# A Minibinder Interface on a SWIM-Type Domain-Containing Protein

The target was a SWIM-type domain-containing protein from Bilateria, and the sequence used may represent a single domain of it.

Target sequence: MDVRVLTACRWQGMSAEVQGLRLQPEAKLRYLKKIEKIGNVDPYDNKETWSRENPEDLPPLTFPDIFSYLVCGVSAYTANQFRNYKSMEAHVQFTNGWVQDLEVLKPPQCDFVVIRTKVMHSQRLNEPPLKPWVIVSIAGRVECAHCTCMAGVAETCTHVAALLFKVEATVRIRGTKTVTDEPAYWVLPGT

The binding site lay on a largely helical surface, which a 64-residue minibinder met with two helices and their connecting loop.

Starting binder sequence: NKIENMTPHQREVYELFMEEIDFLDRQERSARENGRSGDGYTLSQVLNVKARMKEALREYLDSL

Here is the predicted structure of the unmutated complex.
Amino acid sequence: MDVRVLTACRWQGMSAEVQGLRLQPEAKLRYLKKIEKIGNVDPYDNKETWSRENPEDLPPLTFPDIFSYLVCGVSAYTANQFRNYKSMEAHVQFTNGWVQDLEVLKPPQCDFVVIRTKVMHSQRLNEPPLKPWVIVSIAGRVECAHCTCMAGVAETCTHVAALLFKVEATVRIRGTKTVTDEPAYWVLPGT
Amino acid sequence: NKIENMTPHQREVYELFMEEIDFLDRQERSARENGRSGDGYTLSQVLNVKARMKEALREYLDSL
Repeated sequence: MDVRVLTACRWQGMSAEVQGLRLQPEAKLRYLKKIEKIGNVDPYDNKETWSRENPEDLPPLTFPDIFSYLVCGVSAYTANQFRNYKSMEAHVQFTNGWVQDLEVLKPPQCDFVVIRTKVMHSQRLNEPPLKPWVIVSIAGRVECAHCTCMAGVAETCTHVAALLFKVEATVRIRGTKTVTDEPAYWVLPGT
Repeated sequence: NKIENMTPHQREVYELFMEEIDFLDRQERSARENGRSGDGYTLSQVLNVKARMKEALREYLDSL
């Protein structure tokens, strides 16, 4: 079968969330290359086996993984933009509920997982939510992302950042449940 | 050497690394005194994140 025919068939089956890319050849090709990492599963397909509200399904993503993706990657973030995201994340993400529950897809025999959510508009609650997703390795490295917002093709919009910070916080809280309440000397070799 | 010859952008990234490591030093102190940092890290978690952040800094400097 012709590779061009196979590519056209895959695109026709893509969700409404990405049909706006059909007239942007480079963005379309980039999107298709991103989902190859997960066996060409559509991250917006609600019929996939998404787990919800299960922190144990999340890869062990930590703050350095977010920093590497947003600051050291192809991102154009300035230091002040990153500081603003970090400050807002510490105060807003968990008190306001703007980042909805995380959904995780773990494709079989795949070294990557997909994490998606909905991000509500802070000042325009009547508008549809933004829908970021990320592909993260099972070791916690951020590979790529997408969002339905105007900046989502750049893969580092504020909604992707909010998603990543919620993942980090969820993993961090998960880790505290495995630490004993014993005095700190259990965790301080040589002190 | 590499630190002295940084472009303005590279210096901005380096300074951000140093800010985050300084922040993690404060989180470590809080976790030692209180059992947990202000962001909810245990001491073991803070030490791990700090080590990984220093490793990321070393890799960044090696890439310059």

On the target, Phe63, Pro64, Phe67, Val71, Cys72, Ala79 and Phe82 formed a hydrophobic patch, while Thr62, Asp65, Arg83, Lys86, Glu168, Arg172 and Thr176 offered polar groups. All structures and binding outcomes described here were estimated computationally, and none was measured. Each design was made from, and compared with, the best design so far, initially the starting binder. Mutations always refer to the binder.

## Helix 1 and the surrounding polar contacts

The first design combined Phe17→Leu with Arg36→Lys, which left predicted affinity far lower. Binder Phe17 in helix 1 had rested against target Phe67 and Cys72, and Arg36 in the binder loop against target Thr176. The variant could not be placed reliably, so its contacts were unknown, but the smaller leucine may have covered the patch less fully.

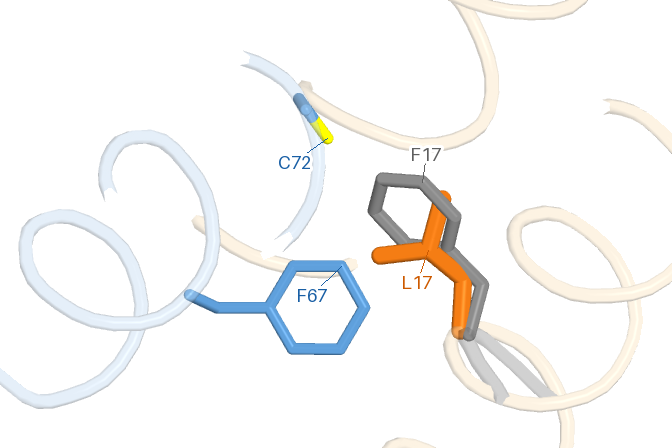
Phe17→Leu overlaid on the earlier pose near target Phe67 and Cys72, with the old side chain gray, the new one orange and target residues blue. Only one of the repeated predictions is pictured each time, with dashes for its possible hydrogen bonds; the text goes by what most predictions agree on, which may be fewer bonds.

After Glu20→Asp and Ser44→Met, the binder was expected to bind much more loosely. Its Glu20 had lain against target Phe63 and Phe67 and formed a salt bridge with Lys86, whereas its Ser44 had no stable partner. No dependable pose emerged. Aspartate kept the charge but, being one methylene shorter, may have lacked the reach.

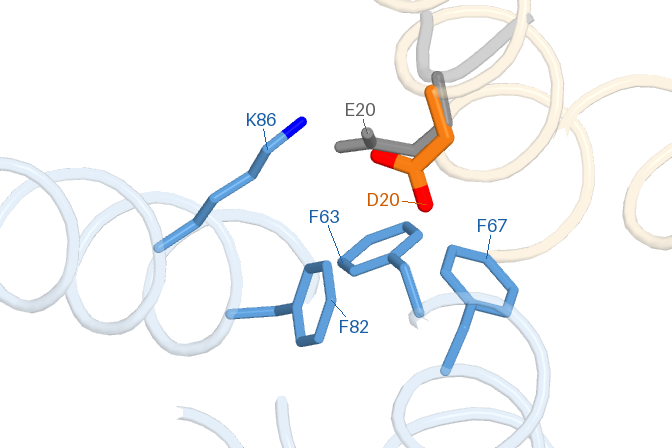
Glu20→Asp overlaid on the earlier pose, with target Phe63, Phe67, Phe82 and Lys86.

The design carrying Arg32→Glu and Arg52→Glu was predicted to be strongly affinity-lowering, and its position was uncertain. Binder Arg32 had made no lasting contact, but Arg52 in helix 2 had hydrogen-bonded to target Thr62, leaned on Pro64 and paired with Asp65. Reversing the charge plausibly turned that pairing into repulsion.

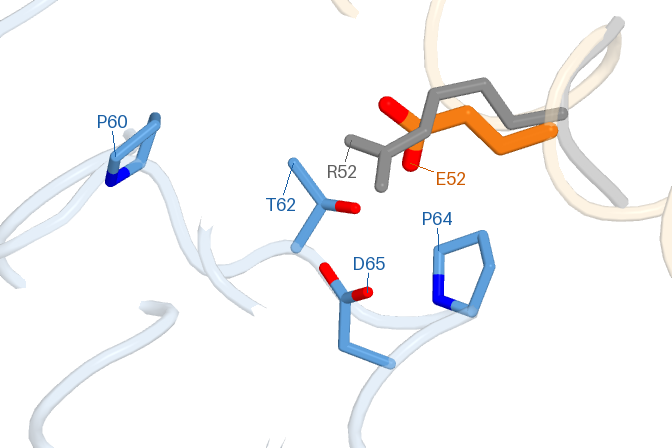
Arg52→Glu overlaid on the earlier pose, with target Thr62, Pro64 and Asp65.

Gly40→Tyr with Gln45→Arg amounted to a setback in computed binding. Binder Gly40 had only grazed target Arg172 and Thr176, while binder Gln45 had hydrogen-bonded to the Arg172 backbone. The new contacts could not be established. Losing glycine may have strained the loop, or the added positive charge may have sat poorly beside the target arginine.

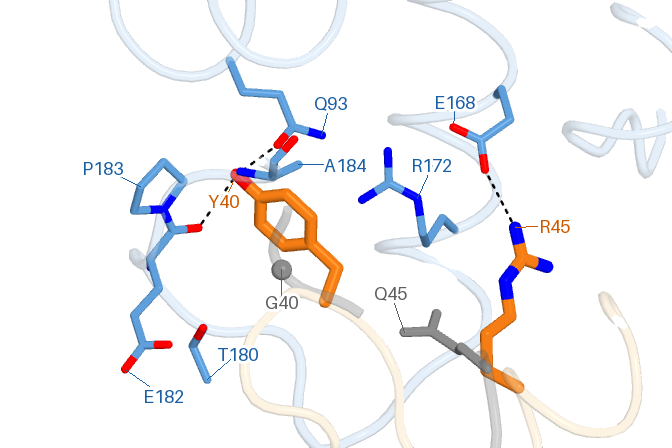
Gln45→Arg and Gly40→Tyr, with target residues including Gln93, Glu168 and Arg172.

Under Glu12→Asp and Glu19→Ile, the modelled interface became much weaker and lost its defined arrangement. Binder Glu12 had touched target Ala79, and binder Glu19 had formed a salt bridge with target Arg83. Isoleucine could not supply that charge, although shortening residue 12 may also have contributed.

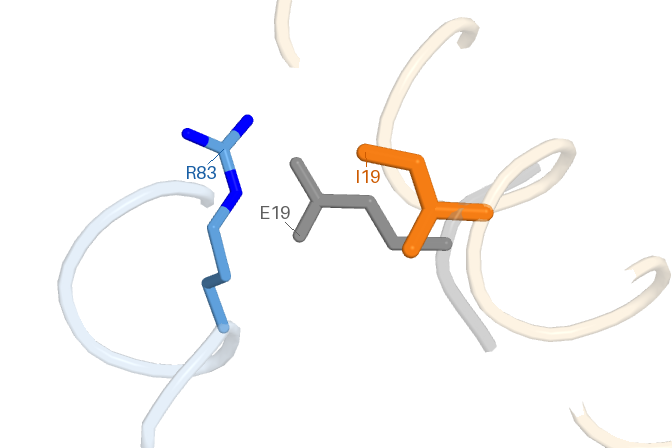
Glu19→Ile, with target Arg83.

Phe17→Arg together with Arg32→Trp appeared to leave predicted affinity far lower. With no trustworthy pose to examine, the likeliest explanation was that a charged side chain, costly to bury, had replaced the ring against target Phe67 and Cys72. An indirect effect from binder position 32 could not be excluded.

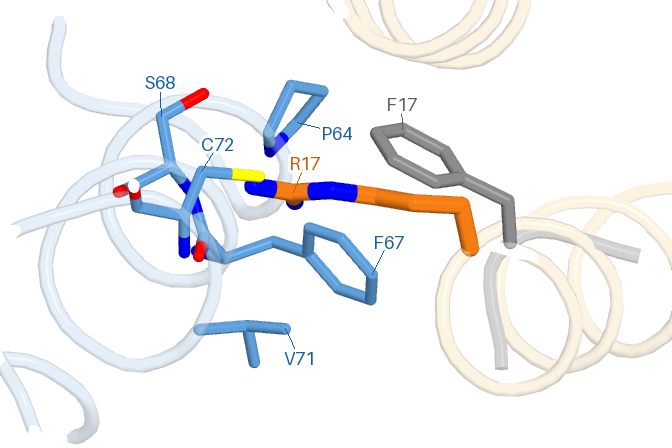
Phe17→Arg overlaid on the earlier pose, with target Phe67, Val71 and Cys72.

After Phe17→Trp and Glu19→Lys, binding was predicted to be much looser, with no settled geometry. Tryptophan may have been too bulky for the space beside target Phe67 and Cys72, while lysine put a positive charge where glutamate had paired with target Arg83. Either could have accounted for the loss.

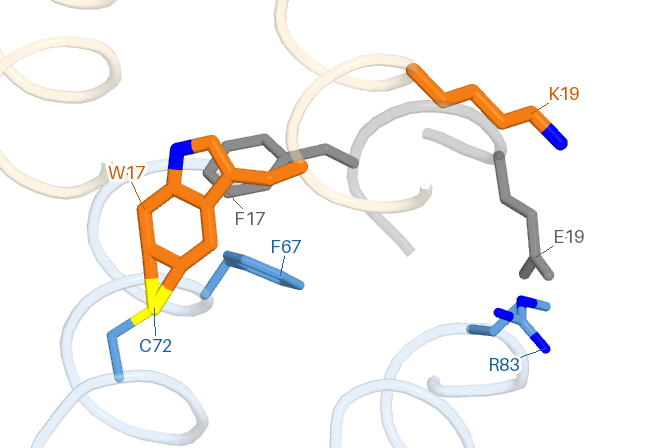
Phe17→Trp and Glu19→Lys, with target Phe67, Cys72 and Arg83.

The Glu19→Gln and Glu20→Leu design was classed as affinity-lowering in the predictions. It removed the charges that had paired with target Arg83 and Lys86. Leucine might have retained some contact with target Phe63 and Phe67, but the complex was too uncertain to confirm this.

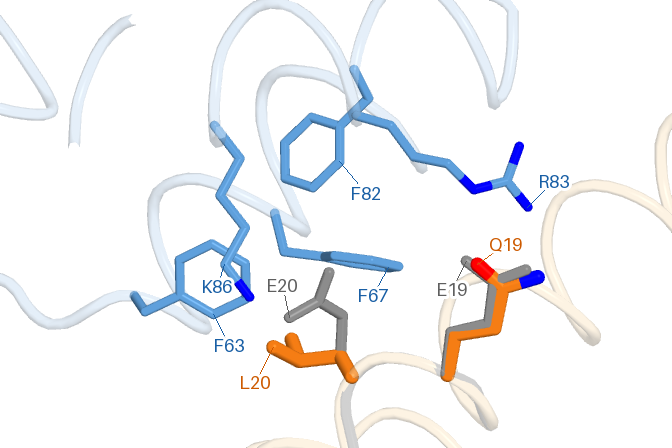
Glu20→Leu and Glu19→Gln overlaid on the earlier pose, with target Phe63, Phe67, Arg83 and Lys86.

## The connecting loop and the helical faces

Tyr41→His with Thr42→Trp was a large setback for predicted binding and gave no clear pose. In the binder loop, Tyr41 had hydrogen-bonded to target Glu168 and lain along Arg172, and binder Thr42 had met target Thr176. Histidine may have fallen short of the glutamate, and tryptophan may have crowded a space suited to threonine.

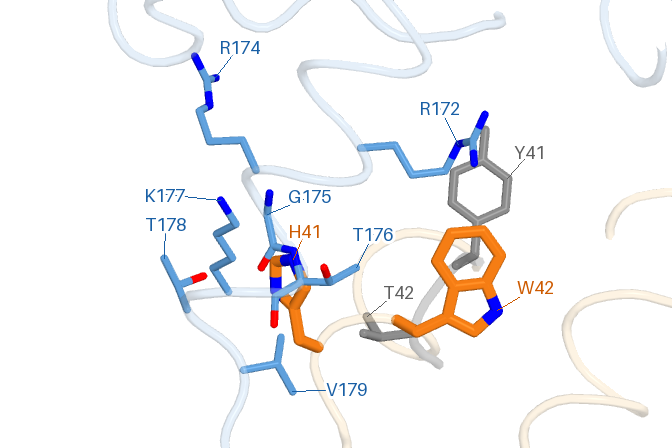
Thr42→Trp and Tyr41→His overlaid on the earlier pose, with target Arg172, Gly175 and Thr176.

With Glu19→Ile and Arg52→Phe, the interface was computed to become far weaker. The binder's placement was unresolved, but neither hydrophobic replacement could reproduce the salt bridges to target Arg83 and Asp65, or the hydrogen bond to Thr62. Added nonpolar surface apparently did not compensate.

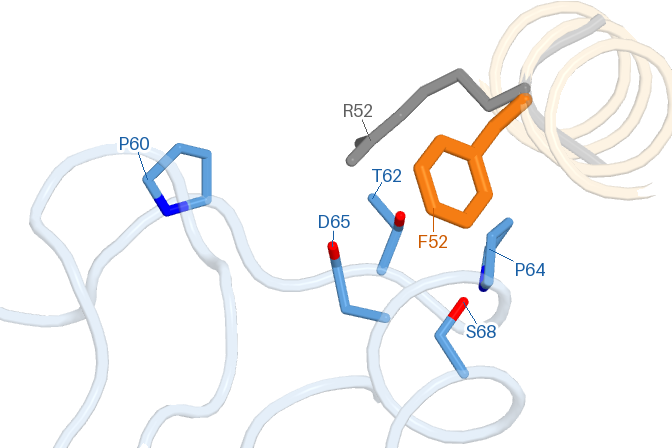
Arg52→Phe overlaid on the earlier pose, with target Thr62, Pro64 and Asp65.

Leu16→Gln and Tyr41→Trp seemed to leave modelled affinity much lower. Binder Leu16 had nestled among target Phe67, Val71, Ala79, Phe82 and Arg83, where a polar amide would probably be poorly satisfied. Tryptophan also lacked the hydroxyl that tyrosine offered target Glu168. No replacement contacts could be assigned.

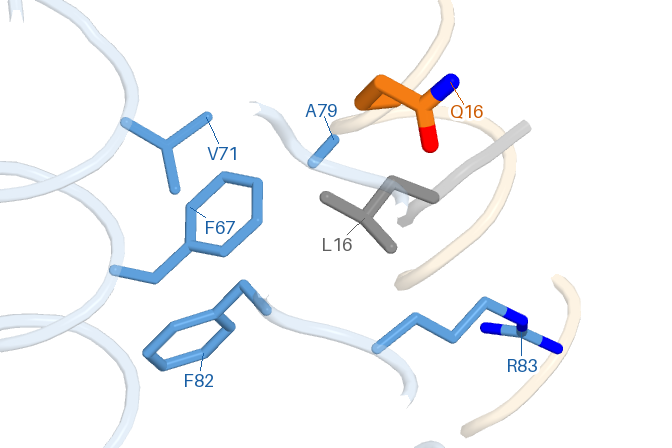
Leu16→Gln, with target Phe67, Val71, Ala79, Phe82 and Arg83.

Following Glu12→Lys and Ala56→Gly, the binder was expected to hold far more loosely. Its Glu12 had met target Ala79, and its Ala56 had only brushed target Ser68. These modest contacts did not explain so large a loss, and no reliable pose remained. Glycine may have destabilized helix 2.

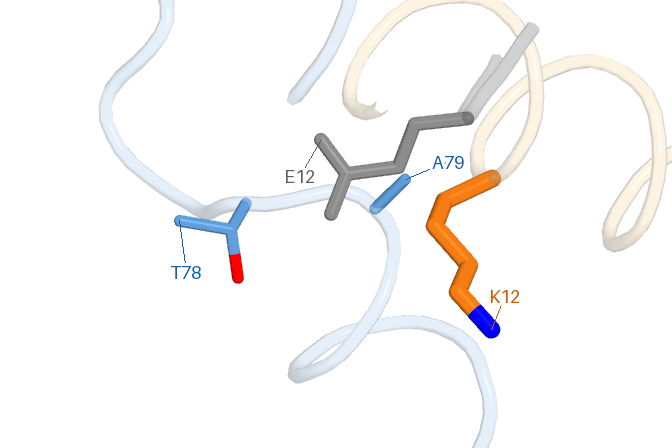
Glu12→Lys, with target Thr78 and Ala79.

The design pairing Glu12→Ile with Tyr41→Trp was predicted to lower affinity sharply and could not be positioned with confidence. The mutations altered the side chains that had met target Ala79, Glu168 and Arg172. A second loss involving tryptophan suggested a preference for tyrosine at binder position 41, although neither design isolated it.

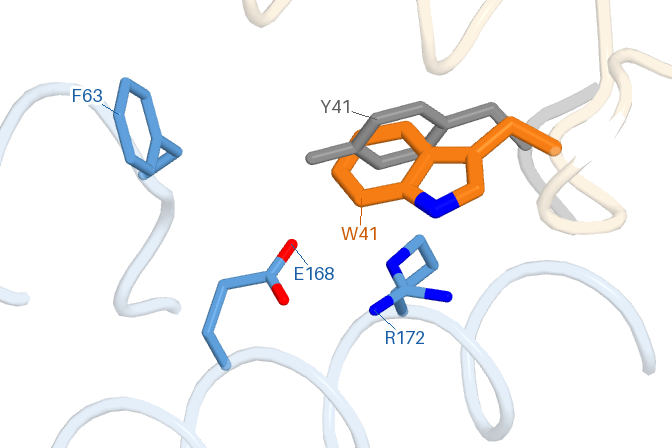
Tyr41→Trp overlaid on the earlier pose, with target Phe63, Glu168 and Arg172.

Glu19→Leu with Arg32→Gly represented a major setback in computed affinity, again without a defined complex. Leucine could not form the salt bridge to target Arg83, and glycine may have loosened helix 1. The starting binder thus remained the best design so far, with no mutation carried forward.

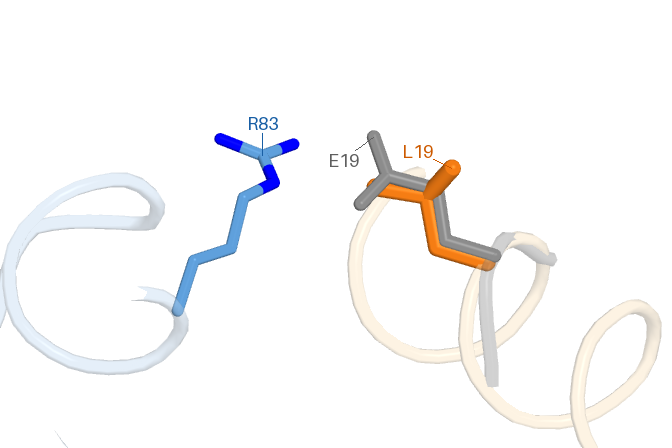
Glu19→Leu overlaid on the earlier pose, with target Arg83.

## The surface around target Phe63 and Pro64

Under Val13→Ile and Val49→Asn, the predicted interface became stronger, and both mutations were carried forward. Binder Ile13 met target Val71 as valine had. Binder Asn49 kept the contact with target Pro64 but lost that with Thr62. The contacts did not explain the gain, although isoleucine may have fitted more snugly, or asparagine may have suited a partly exposed position.

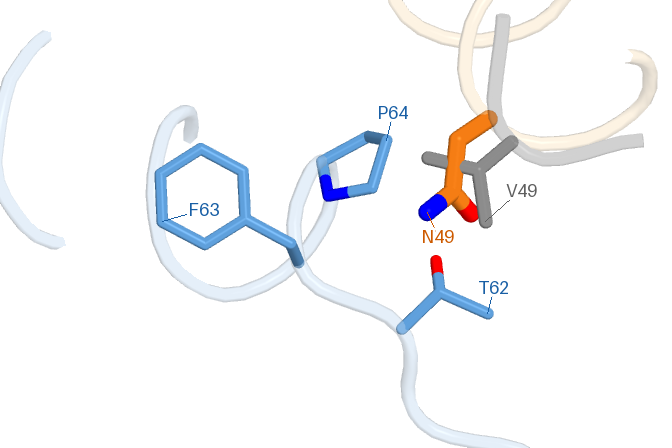
Val49→Asn, with target Thr62, Phe63 and Pro64.

Leu16→Trp and Asn49→Tyr appeared to leave predicted affinity far below that of the new best design, and neither was kept. Large rings replaced the leucine seated among target Phe67, Val71 and Phe82 and the asparagine beside target Pro64. Crowding was a plausible cause, though no credible pose was available to show it.

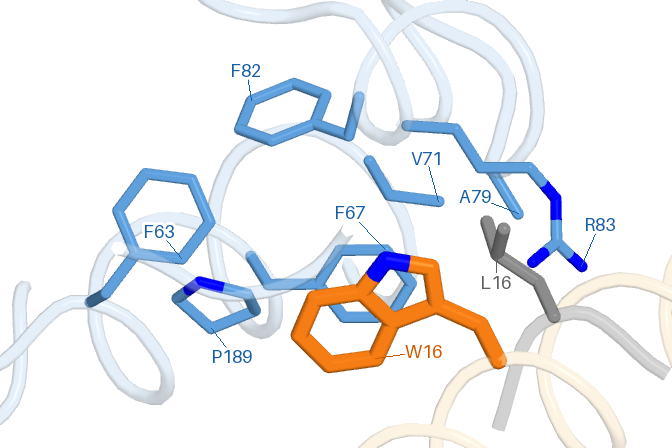
Leu16→Trp, with target residues including Phe67, Val71, Ala79 and Phe82.

After Glu12→Arg and Met53→Gln, binding was modelled as much looser, and the pair was discarded. Binder Glu12 had by then only skimmed target Ala79, whereas binder Met53 had lain across target Phe63, Pro64 and Phe67. The new arrangement was indeterminate, but placing a polar amide on that hydrophobic surface was probably costly.

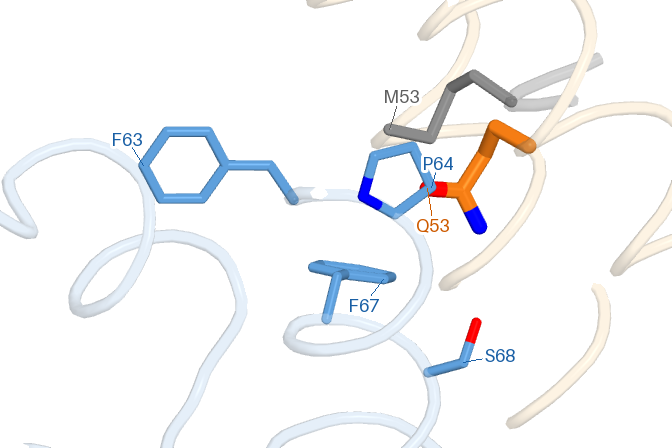
Met53→Gln, with target Phe63, Pro64, Phe67 and Ser68.

The design with Leu24→Phe and Arg36→Leu was predicted to be strongly affinity-enhancing, and both mutations were retained. Binder Leu24 had made no consistent contact, but Phe24 reached target Phe63. In the binder loop, Leu36 only grazed target Thr176, against which arginine had rested. The new aromatic contact offered the more evident explanation, but the two mutations were not tested separately.

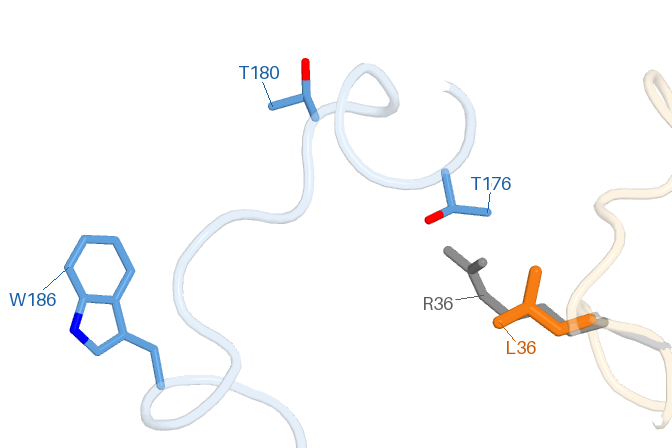
Arg36→Leu, with target Thr176, Thr180 and Trp186.

## The interface as a whole

The best design overall carried Val13→Ile, Leu24→Phe, Arg36→Leu and Val49→Asn. Its interface was modelled with confidence, and its predicted binding was far better than that of the starting binder.

Final binder sequence: NKIENMTPHQREIYELFMEEIDFFDRQERSARENGLSGDGYTLSQVLNNKARMKEALREYLDSL

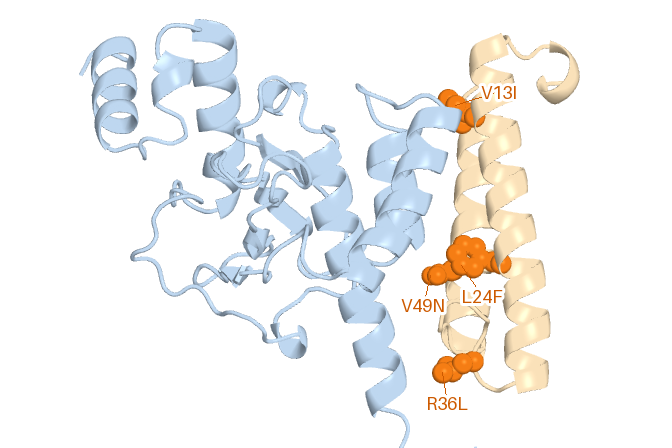
The final complex, with the target pale blue, the binder pale orange and the side chains that differ from the start as orange spheres.

The predictions favored a binder that covered the target's hydrophobic patch with closely fitting nonpolar side chains. These were Ile13 on target Val71, Leu16 among target Phe67, Ala79 and Phe82, Phe17 on target Phe67 and Cys72, Phe24 on target Phe63, and Met53 across target Phe63, Pro64 and Phe67.

Around that core, they favored binder glutamates at 19 and 20 for target Arg83 and Lys86, and binder Arg52 for target Asp65 and Thr62. Binder Tyr41 supplied a hydrogen bond to target Glu168, binder Thr42 met target Thr176, and the binder's Asp39 backbone and Gln45 engaged target Arg172. Leucine at binder position 36 and asparagine at 49 were compatible with this arrangement.

Designs that put polar or charged groups in the core, resized binder residues 16 or 17, shortened or removed salt-bridging side chains, added bulk at loop positions 40 to 42, or introduced glycine into a helix were all predicted to bind less well. Because every design changed two residues at once, these preferences remained inferences from paired mutations.